Student: The target is a DUF3168 domain-containing protein: MKIKDIRAALTALVREIAPRAPVVKTDARKPVPRPSFRIDVLPVGGGAACGGAREREVDVDIWYYPKDTDHPRDECDAVADKLLAALDGGFEAGGIWLPLDEDASCDTSQDVLACQFSVSWVETAAEEGEPMEELIYNGEELTT

The starting nanobody, numbered sequentially along its chain, is: EVQLVESGGGLVQAGGSLRLSCVASGIIDDDVDLAWYRQPPGNERDWVATIFLDVTVYADSVKGRFTVSRDNAKNTLYLQMNSLEPEDTATYYCWDSANIIWGQGTLVTVSS

Predicted complex (target, then binder):
Amino acid sequence: MKIKDIRAALTALVREIAPRAPVVKTDARKPVPRPSFRIDVLPVGGGAACGGAREREVDVDIWYYPKDTDHPRDECDAVADKLLAALDGGFEAGGIWLPLDEDASCDTSQDVLACQFSVSWVETAAEEGEPMEELIYNGEELTT
Amino acid sequence: EVQLVESGGGLVQAGGSLRLSCVASGIIDDDVDLAWYRQPPGNERDWVATIFLDVTVYADSVKGRFTVSRDNAKNTLYLQMNSLEPEDTATYYCWDSANIIWGQGTLVTVSS
Repeated sequence: MKIKDIRAALTALVREIAPRAPVVKTDARKPVPRPSFRIDVLPVGGGAACGGAREREVDVDIWYYPKDTDHPRDECDAVADKLLAALDGGFEAGGIWLPLDEDASCDTSQDVLACQFSVSWVETAAEEGEPMEELIYNGEELTT
Repeated sequence: EVQLVESGGGLVQAGGSLRLSCVASGIIDDDVDLAWYRQPPGNERDWVATIFLDVTVYADSVKGRFTVSRDNAKNTLYLQMNSLEPEDTATYYCWDSANIIWGQGTLVTVSS
């Protein structure tokens, strides 16, 4: 499981909710089109779990920029309802099911939709990773 | 500044295949979303497929029939369309998420 797998799953999820809203890159050089989504997947510091497993966590921010600039909150509320329904119980990414760590938080008060949640999973070097990178603790000494 | 030009559209019978191309006039970074959209006659533009890095995502209506790919050396995005149906009739557009730009579109007509 990699960050790109989470982005791919969320990209597909938002396209089903509002298929006419393109996903834009964070820090786009032009004003964002309307409607559009922005998806930020931010790795959070992980720690070792029991038995040599490692816990991974990411924070997810999903932004929706509504088409209707006169009544943006009604449009944002409708998208929020669909997004919360689609995230209910979690989502599949990289062949595994990811429950949300807590319920997603959606805020439409600033004339855009901002939804936030986190997901976590546990990796073991033998089951999850390519050779080497999940066992790199002191460089190559961890690879046998 | 960056421009996208689609080509490869045309008239094809149901069950046929077409390959669309989208040529960019500038460099396309691998970590940006490049996508195909389509606008059926009298309807709004719908998402078809997205590629970023080595990951591809498809709309359910085209999954298994369409394949998106890119050739970074040619700054070109491709859409291979197989088993075409009349419902695939649309103007097809490419989309660059970094430059926030659409192509001009290429018309695909699938006759029954």

All structures and effects on binding here are computational predictions, not measurements.

Is the S97R mutant predicted to improve on the starting design?

Tutor: No, it is a large step backward. S97, in CDR3, rests against V24 in a target loop. With arginine there, no reliable bound arrangement emerges. A long, charged side chain may be too much for a spot beside valine.

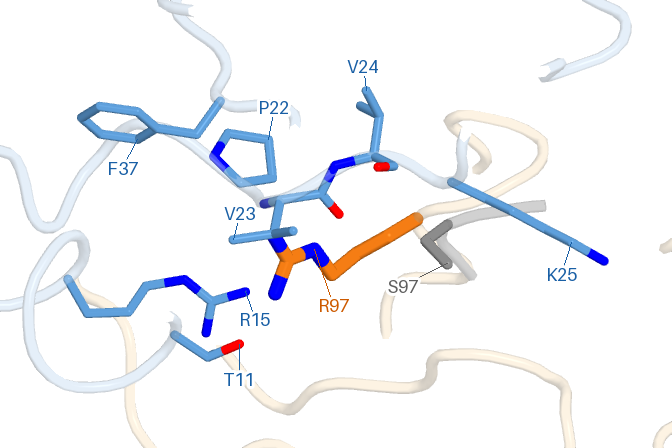
S97R overlaid on the earlier pose near target V23, V24 and K25, with the old side chain gray, the new one orange and target residues blue. Each close-up shows one of several predicted models, with close polar atoms joined by dashes; the discussion ignores those that don't recur across predictions.

Student: What's the binding verdict on D33E?

Tutor: Favorable: stronger predicted binding, so this mutant becomes the incumbent. In CDR1, D33 forms a salt bridge with the target's R7. E33 instead pairs with target R15, lies against T11 and V23, and hydrogen-bonds to the V23 backbone. The extra carbon seems to let one residue link the target's helix and loop. Nearby, binder D29 and D30 gain salt bridges to target K25 and K4.

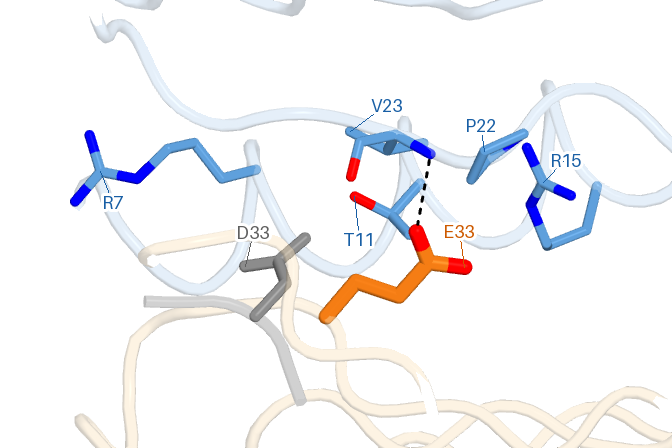
D33E with target R7, T11, R15 and V23.

Student: If the incumbent acquires E33P, which way does binding move?

Tutor: Sharply downward, by prediction. Proline has no charge for the target's R15 and no polar side chain for the V23 backbone, and it constrains CDR1. Any of these could explain why the complex no longer models convincingly.

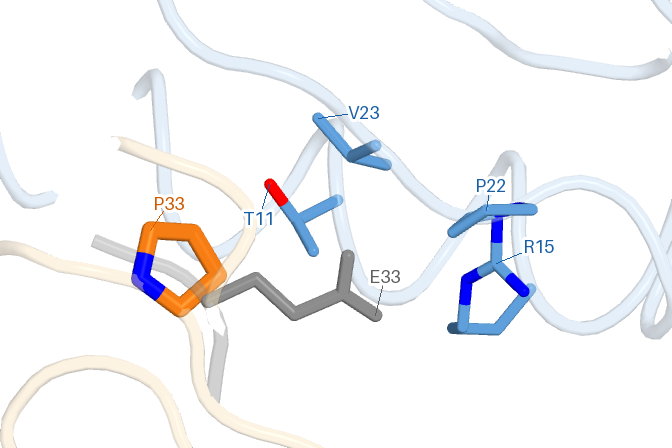
E33P overlaid on the earlier pose beside target T11, R15 and V23.

Student: Is A98S expected to beat the incumbent?

Tutor: No, it falls behind. This CDR3 residue only grazes the target's K25, whether alanine or serine. Elsewhere, the salt bridges from binder D30 and D31 to target K4 and R7 disappear, as does E33's contact with target T11. The local contacts don't explain why.

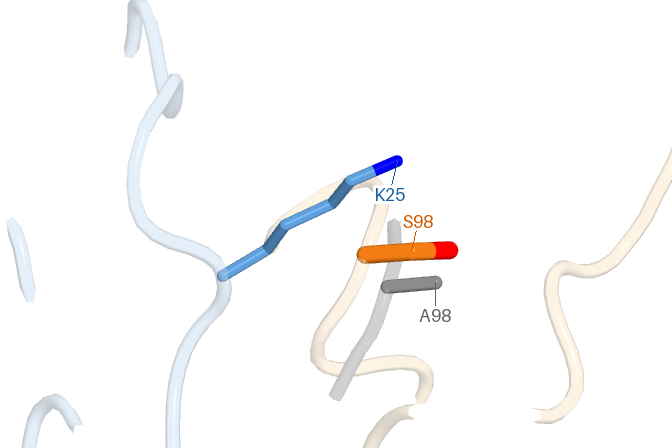
A98S beside target K25.

Student: What's the verdict on V32F?

Tutor: Unfavorable: weaker predicted binding. Both side chains lie against the target's K25. Binder S97 gains a hydrogen bond to the target's V23 backbone, but D30 and D31 lose their salt bridges, and E33 stops packing against V23. The larger ring may displace its CDR1 neighbors.

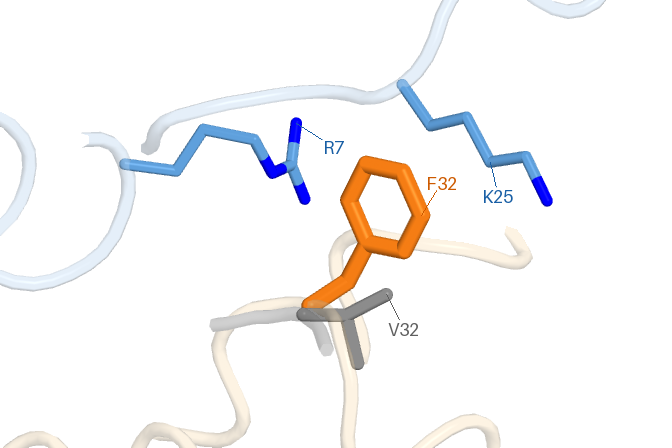
V32F with target R7 and K25.

Student: Where would D31Q take binding?

Tutor: Downward, most likely. In the incumbent's CDR1, D31 touches K4 and pairs with R7 on the target's helix. Neutral glutamine keeps no lasting contact, and binder D29 and D30 lose their salt bridges too. A negative charge appears to suit this positive patch.

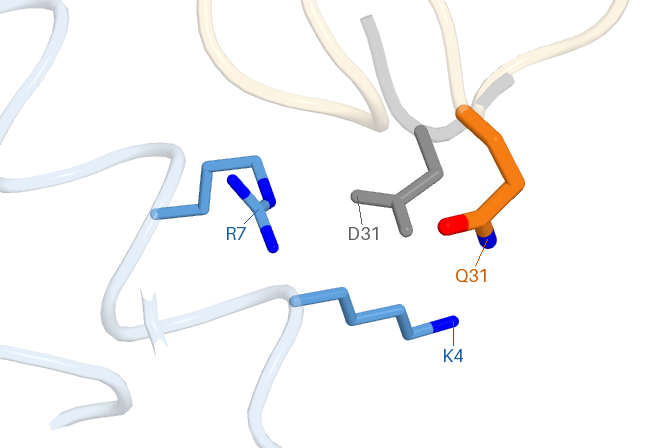
D31Q with target K4 and R7.

Student: Is D31W a predicted improvement on the incumbent?

Tutor: No, a step backward. Tryptophan still touches the target's K4 but cannot form the salt bridge to R7, and those from binder D29 and D30 vanish again. Added packing elsewhere, including binder I100 against target A28, doesn't compensate. Both replacements suggest that the charge at 31 matters.

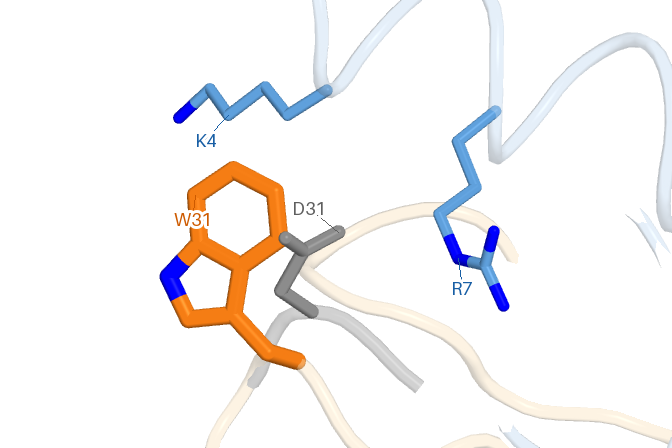
D31W with target K4 and R7.

Student: What's the call on I100L?

Tutor: Unfavorable: binding is expected to weaken. I100, in CDR3, nestles against the target's loop residues V24, K30 and P33. Leucine misses P33, and binder W95 and S97 both lose touch with target V24. The two side chains are the same size, so the branching pattern probably matters here.

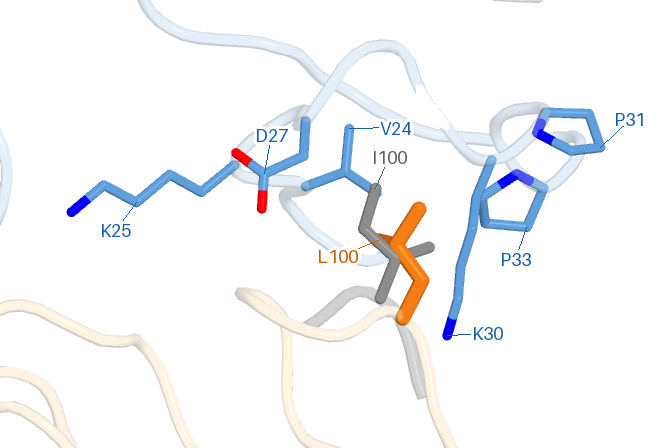
I100L with target V24, K30 and P33.

Student: Suppose the incumbent takes F52S. Which way does binding go?

Tutor: Downward, in the prediction. The ring of F52, in CDR2, covers R7, A8 and T11 on the target's helix, whereas serine makes no persistent contact. Binder T50 gains a hydrogen bond to target R15, but D29 and D30 lose their salt bridges. Serine is presumably too small to cover this surface.

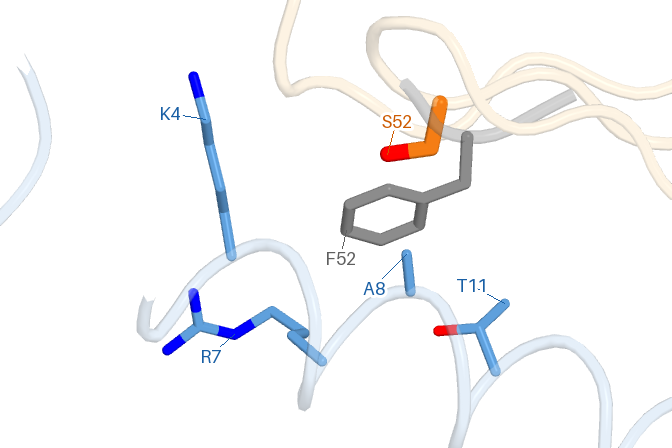
F52S with target K4, R7, A8 and T11.

Student: Does D30I come out ahead of the incumbent?

Tutor: No, it is predicted to be worse. D30, in CDR1, forms a salt bridge with the target's K4. Isoleucine gives that up and finds no stable partner, so it seems to trade a charge pair for hydrophobic surface with nothing to cover.

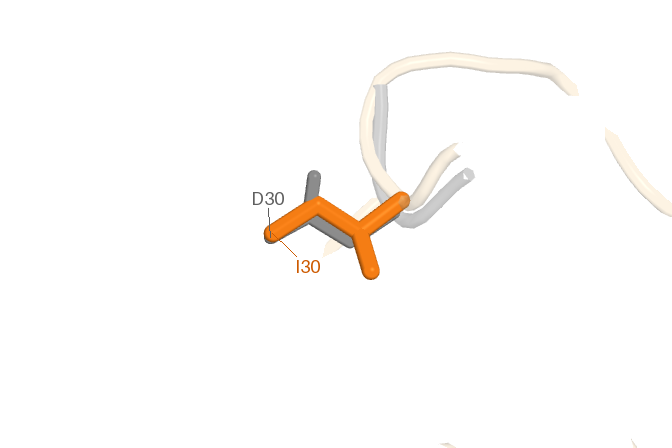
D30I with the old binder overlaid on the new pose, and no target residue near enough to draw.

Student: What's the binding verdict on S97Q?

Tutor: Unfavorable: weaker modelled binding. Besides touching the target's V24, S97 makes a backbone-to-backbone hydrogen bond with K25. Glutamine touches V23, V24 and K25 but loses that bond, and binder D29, D30 and D31 all lose salt bridges. Its length may hold the backbones apart, so touching more residues need not mean a better fit.

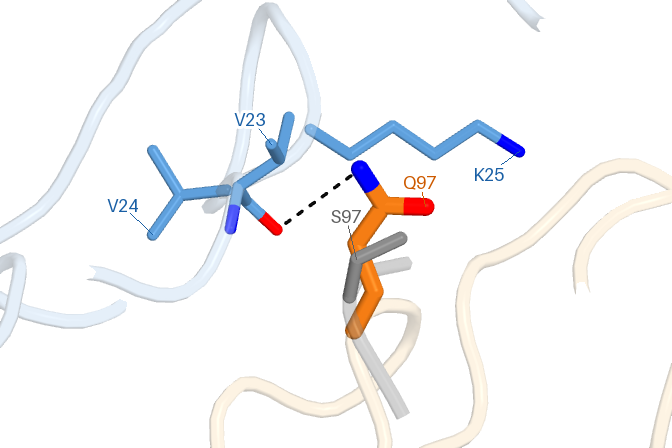
S97Q with target V23, V24 and K25.

Student: And if the incumbent acquires S97W?

Tutor: Predicted binding drops steeply. Serine's close fit against the target's V24 and K25 gives way to no dependable binding mode at all. Arginine, glutamine and tryptophan differ in chemistry but are all larger than serine, which points to a lack of room.

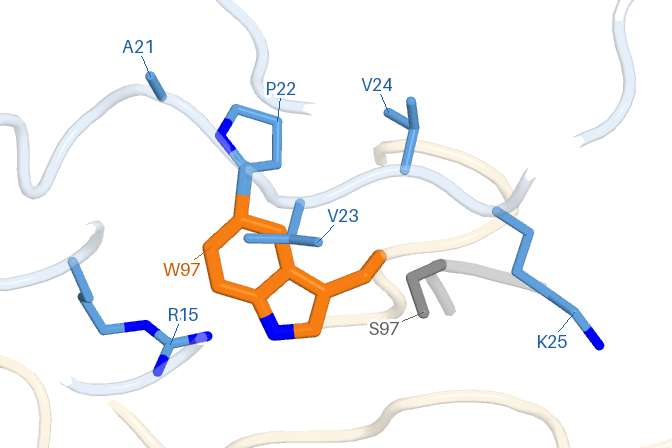
S97W with target P22, V23, V24 and K25.

Student: Is F52H predicted to improve on the incumbent?

Tutor: Yes, and it becomes the new incumbent, keeping E33. Like phenylalanine, histidine covers the target's R7, A8 and T11, but it also hydrogen-bonds to T11, while binder L53 gains contact with A8. A ring with a polar edge seems to supply both the coverage serine lacks and a partner for threonine. The gain comes despite binder D30 losing its salt bridge to target K4 and I100 losing target P33.

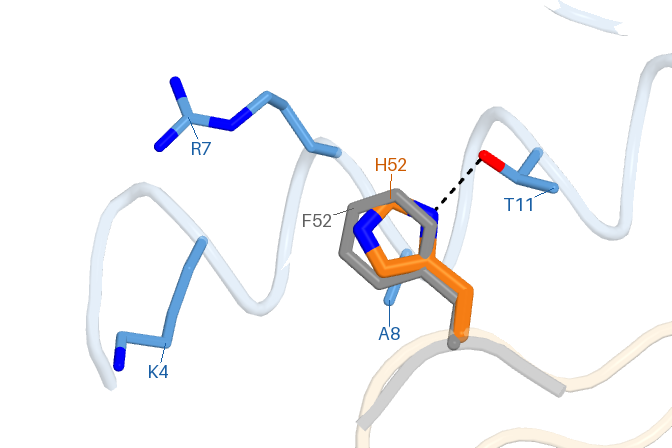
F52H with target K4, R7, A8 and T11.

Student: What's the verdict on E33D?

Tutor: Strongly unfavorable: much weaker predicted binding, with no trustworthy pose. Aspartate keeps the charge but is probably too short to span the target's R15 and V23 backbone as glutamate does. The starting design does have a pose with D33, so the cost may depend on H52 being present.

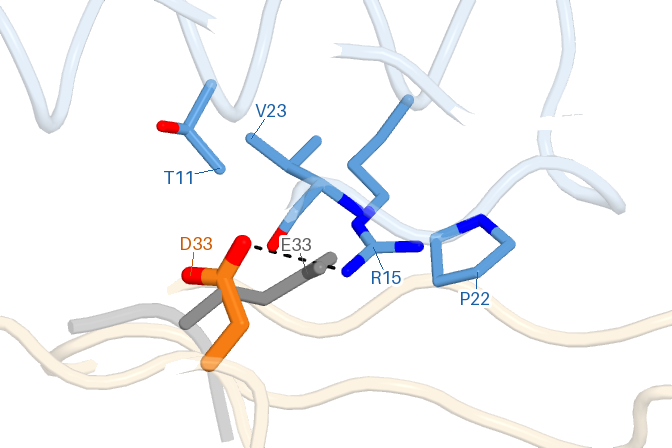
E33D with target T11, R15, P22 and V23.

Student: If the incumbent acquires S97G, which way does binding move?

Tutor: Upward, most likely, and the change is kept. Glycine gives up serine's contact with the target's V24 but preserves the backbone hydrogen bond to K25, and binder I100 regains target P33. Removing the side chain plausibly lets CDR3 settle against the loop, which fits the poor showing of all the larger residues.

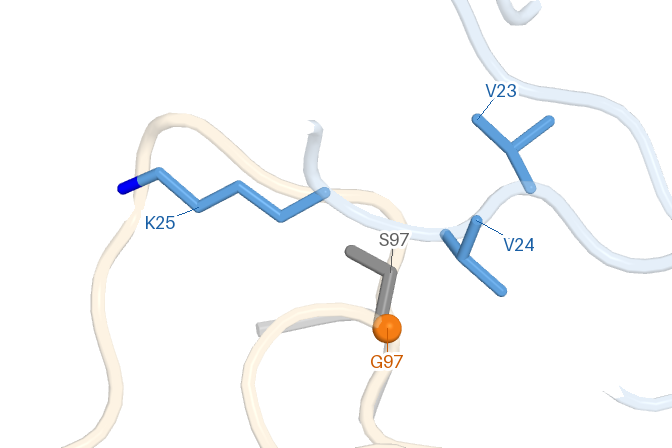
S97G with target V23, V24 and K25.

Student: Which design is best overall?

Tutor: The one combining D33E, F52H and S97G. It is predicted to bind far better than the starting design, with a confidently modelled interface.

Its sequence is: EVQLVESGGGLVQAGGSLRLSCVASGIIDDDVELAWYRQPPGNERDWVATIHLDVTVYADSVKGRFTVSRDNAKNTLYLQMNSLEPEDTATYYCWDGANIIWGQGTLVTVSS

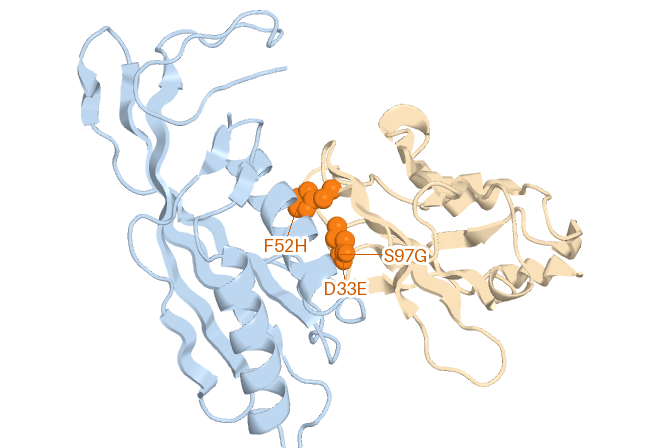
The whole final complex, with the target pale blue, the binder pale orange and side chains that differ from the start as orange spheres.

Student: What does this target want from a binder?

Tutor: The predictions favor a binder that holds both the helix and the adjoining loop. Glutamate at binder position 33 links them, with the charge for target R15 and the reach for the V23 backbone. At 52, they favor a ring that covers target R7, A8 and T11 and can hydrogen-bond to T11, as histidine does.

Along the loop, they favor glycine at binder position 97, whose backbone bonds to target K25, and isoleucine at 100 against target V24, A28, K30 and P33. Binder W95, Y37 and W47 add aromatic packing around the target's prolines, though no mutant tests them.

The target's positive residues suit acidic partners: binder D31 pairs with R7 and the untested D29 with K25. Aspartate also beats isoleucine at 30, although its salt bridge is absent from the final model.

The predictions argue against enlarging 97, putting proline or aspartate at 33, removing the ring at 52, adding one at 32, or neutralizing 30 or 31. Even changes as mild as A98S and I100L are expected to weaken binding.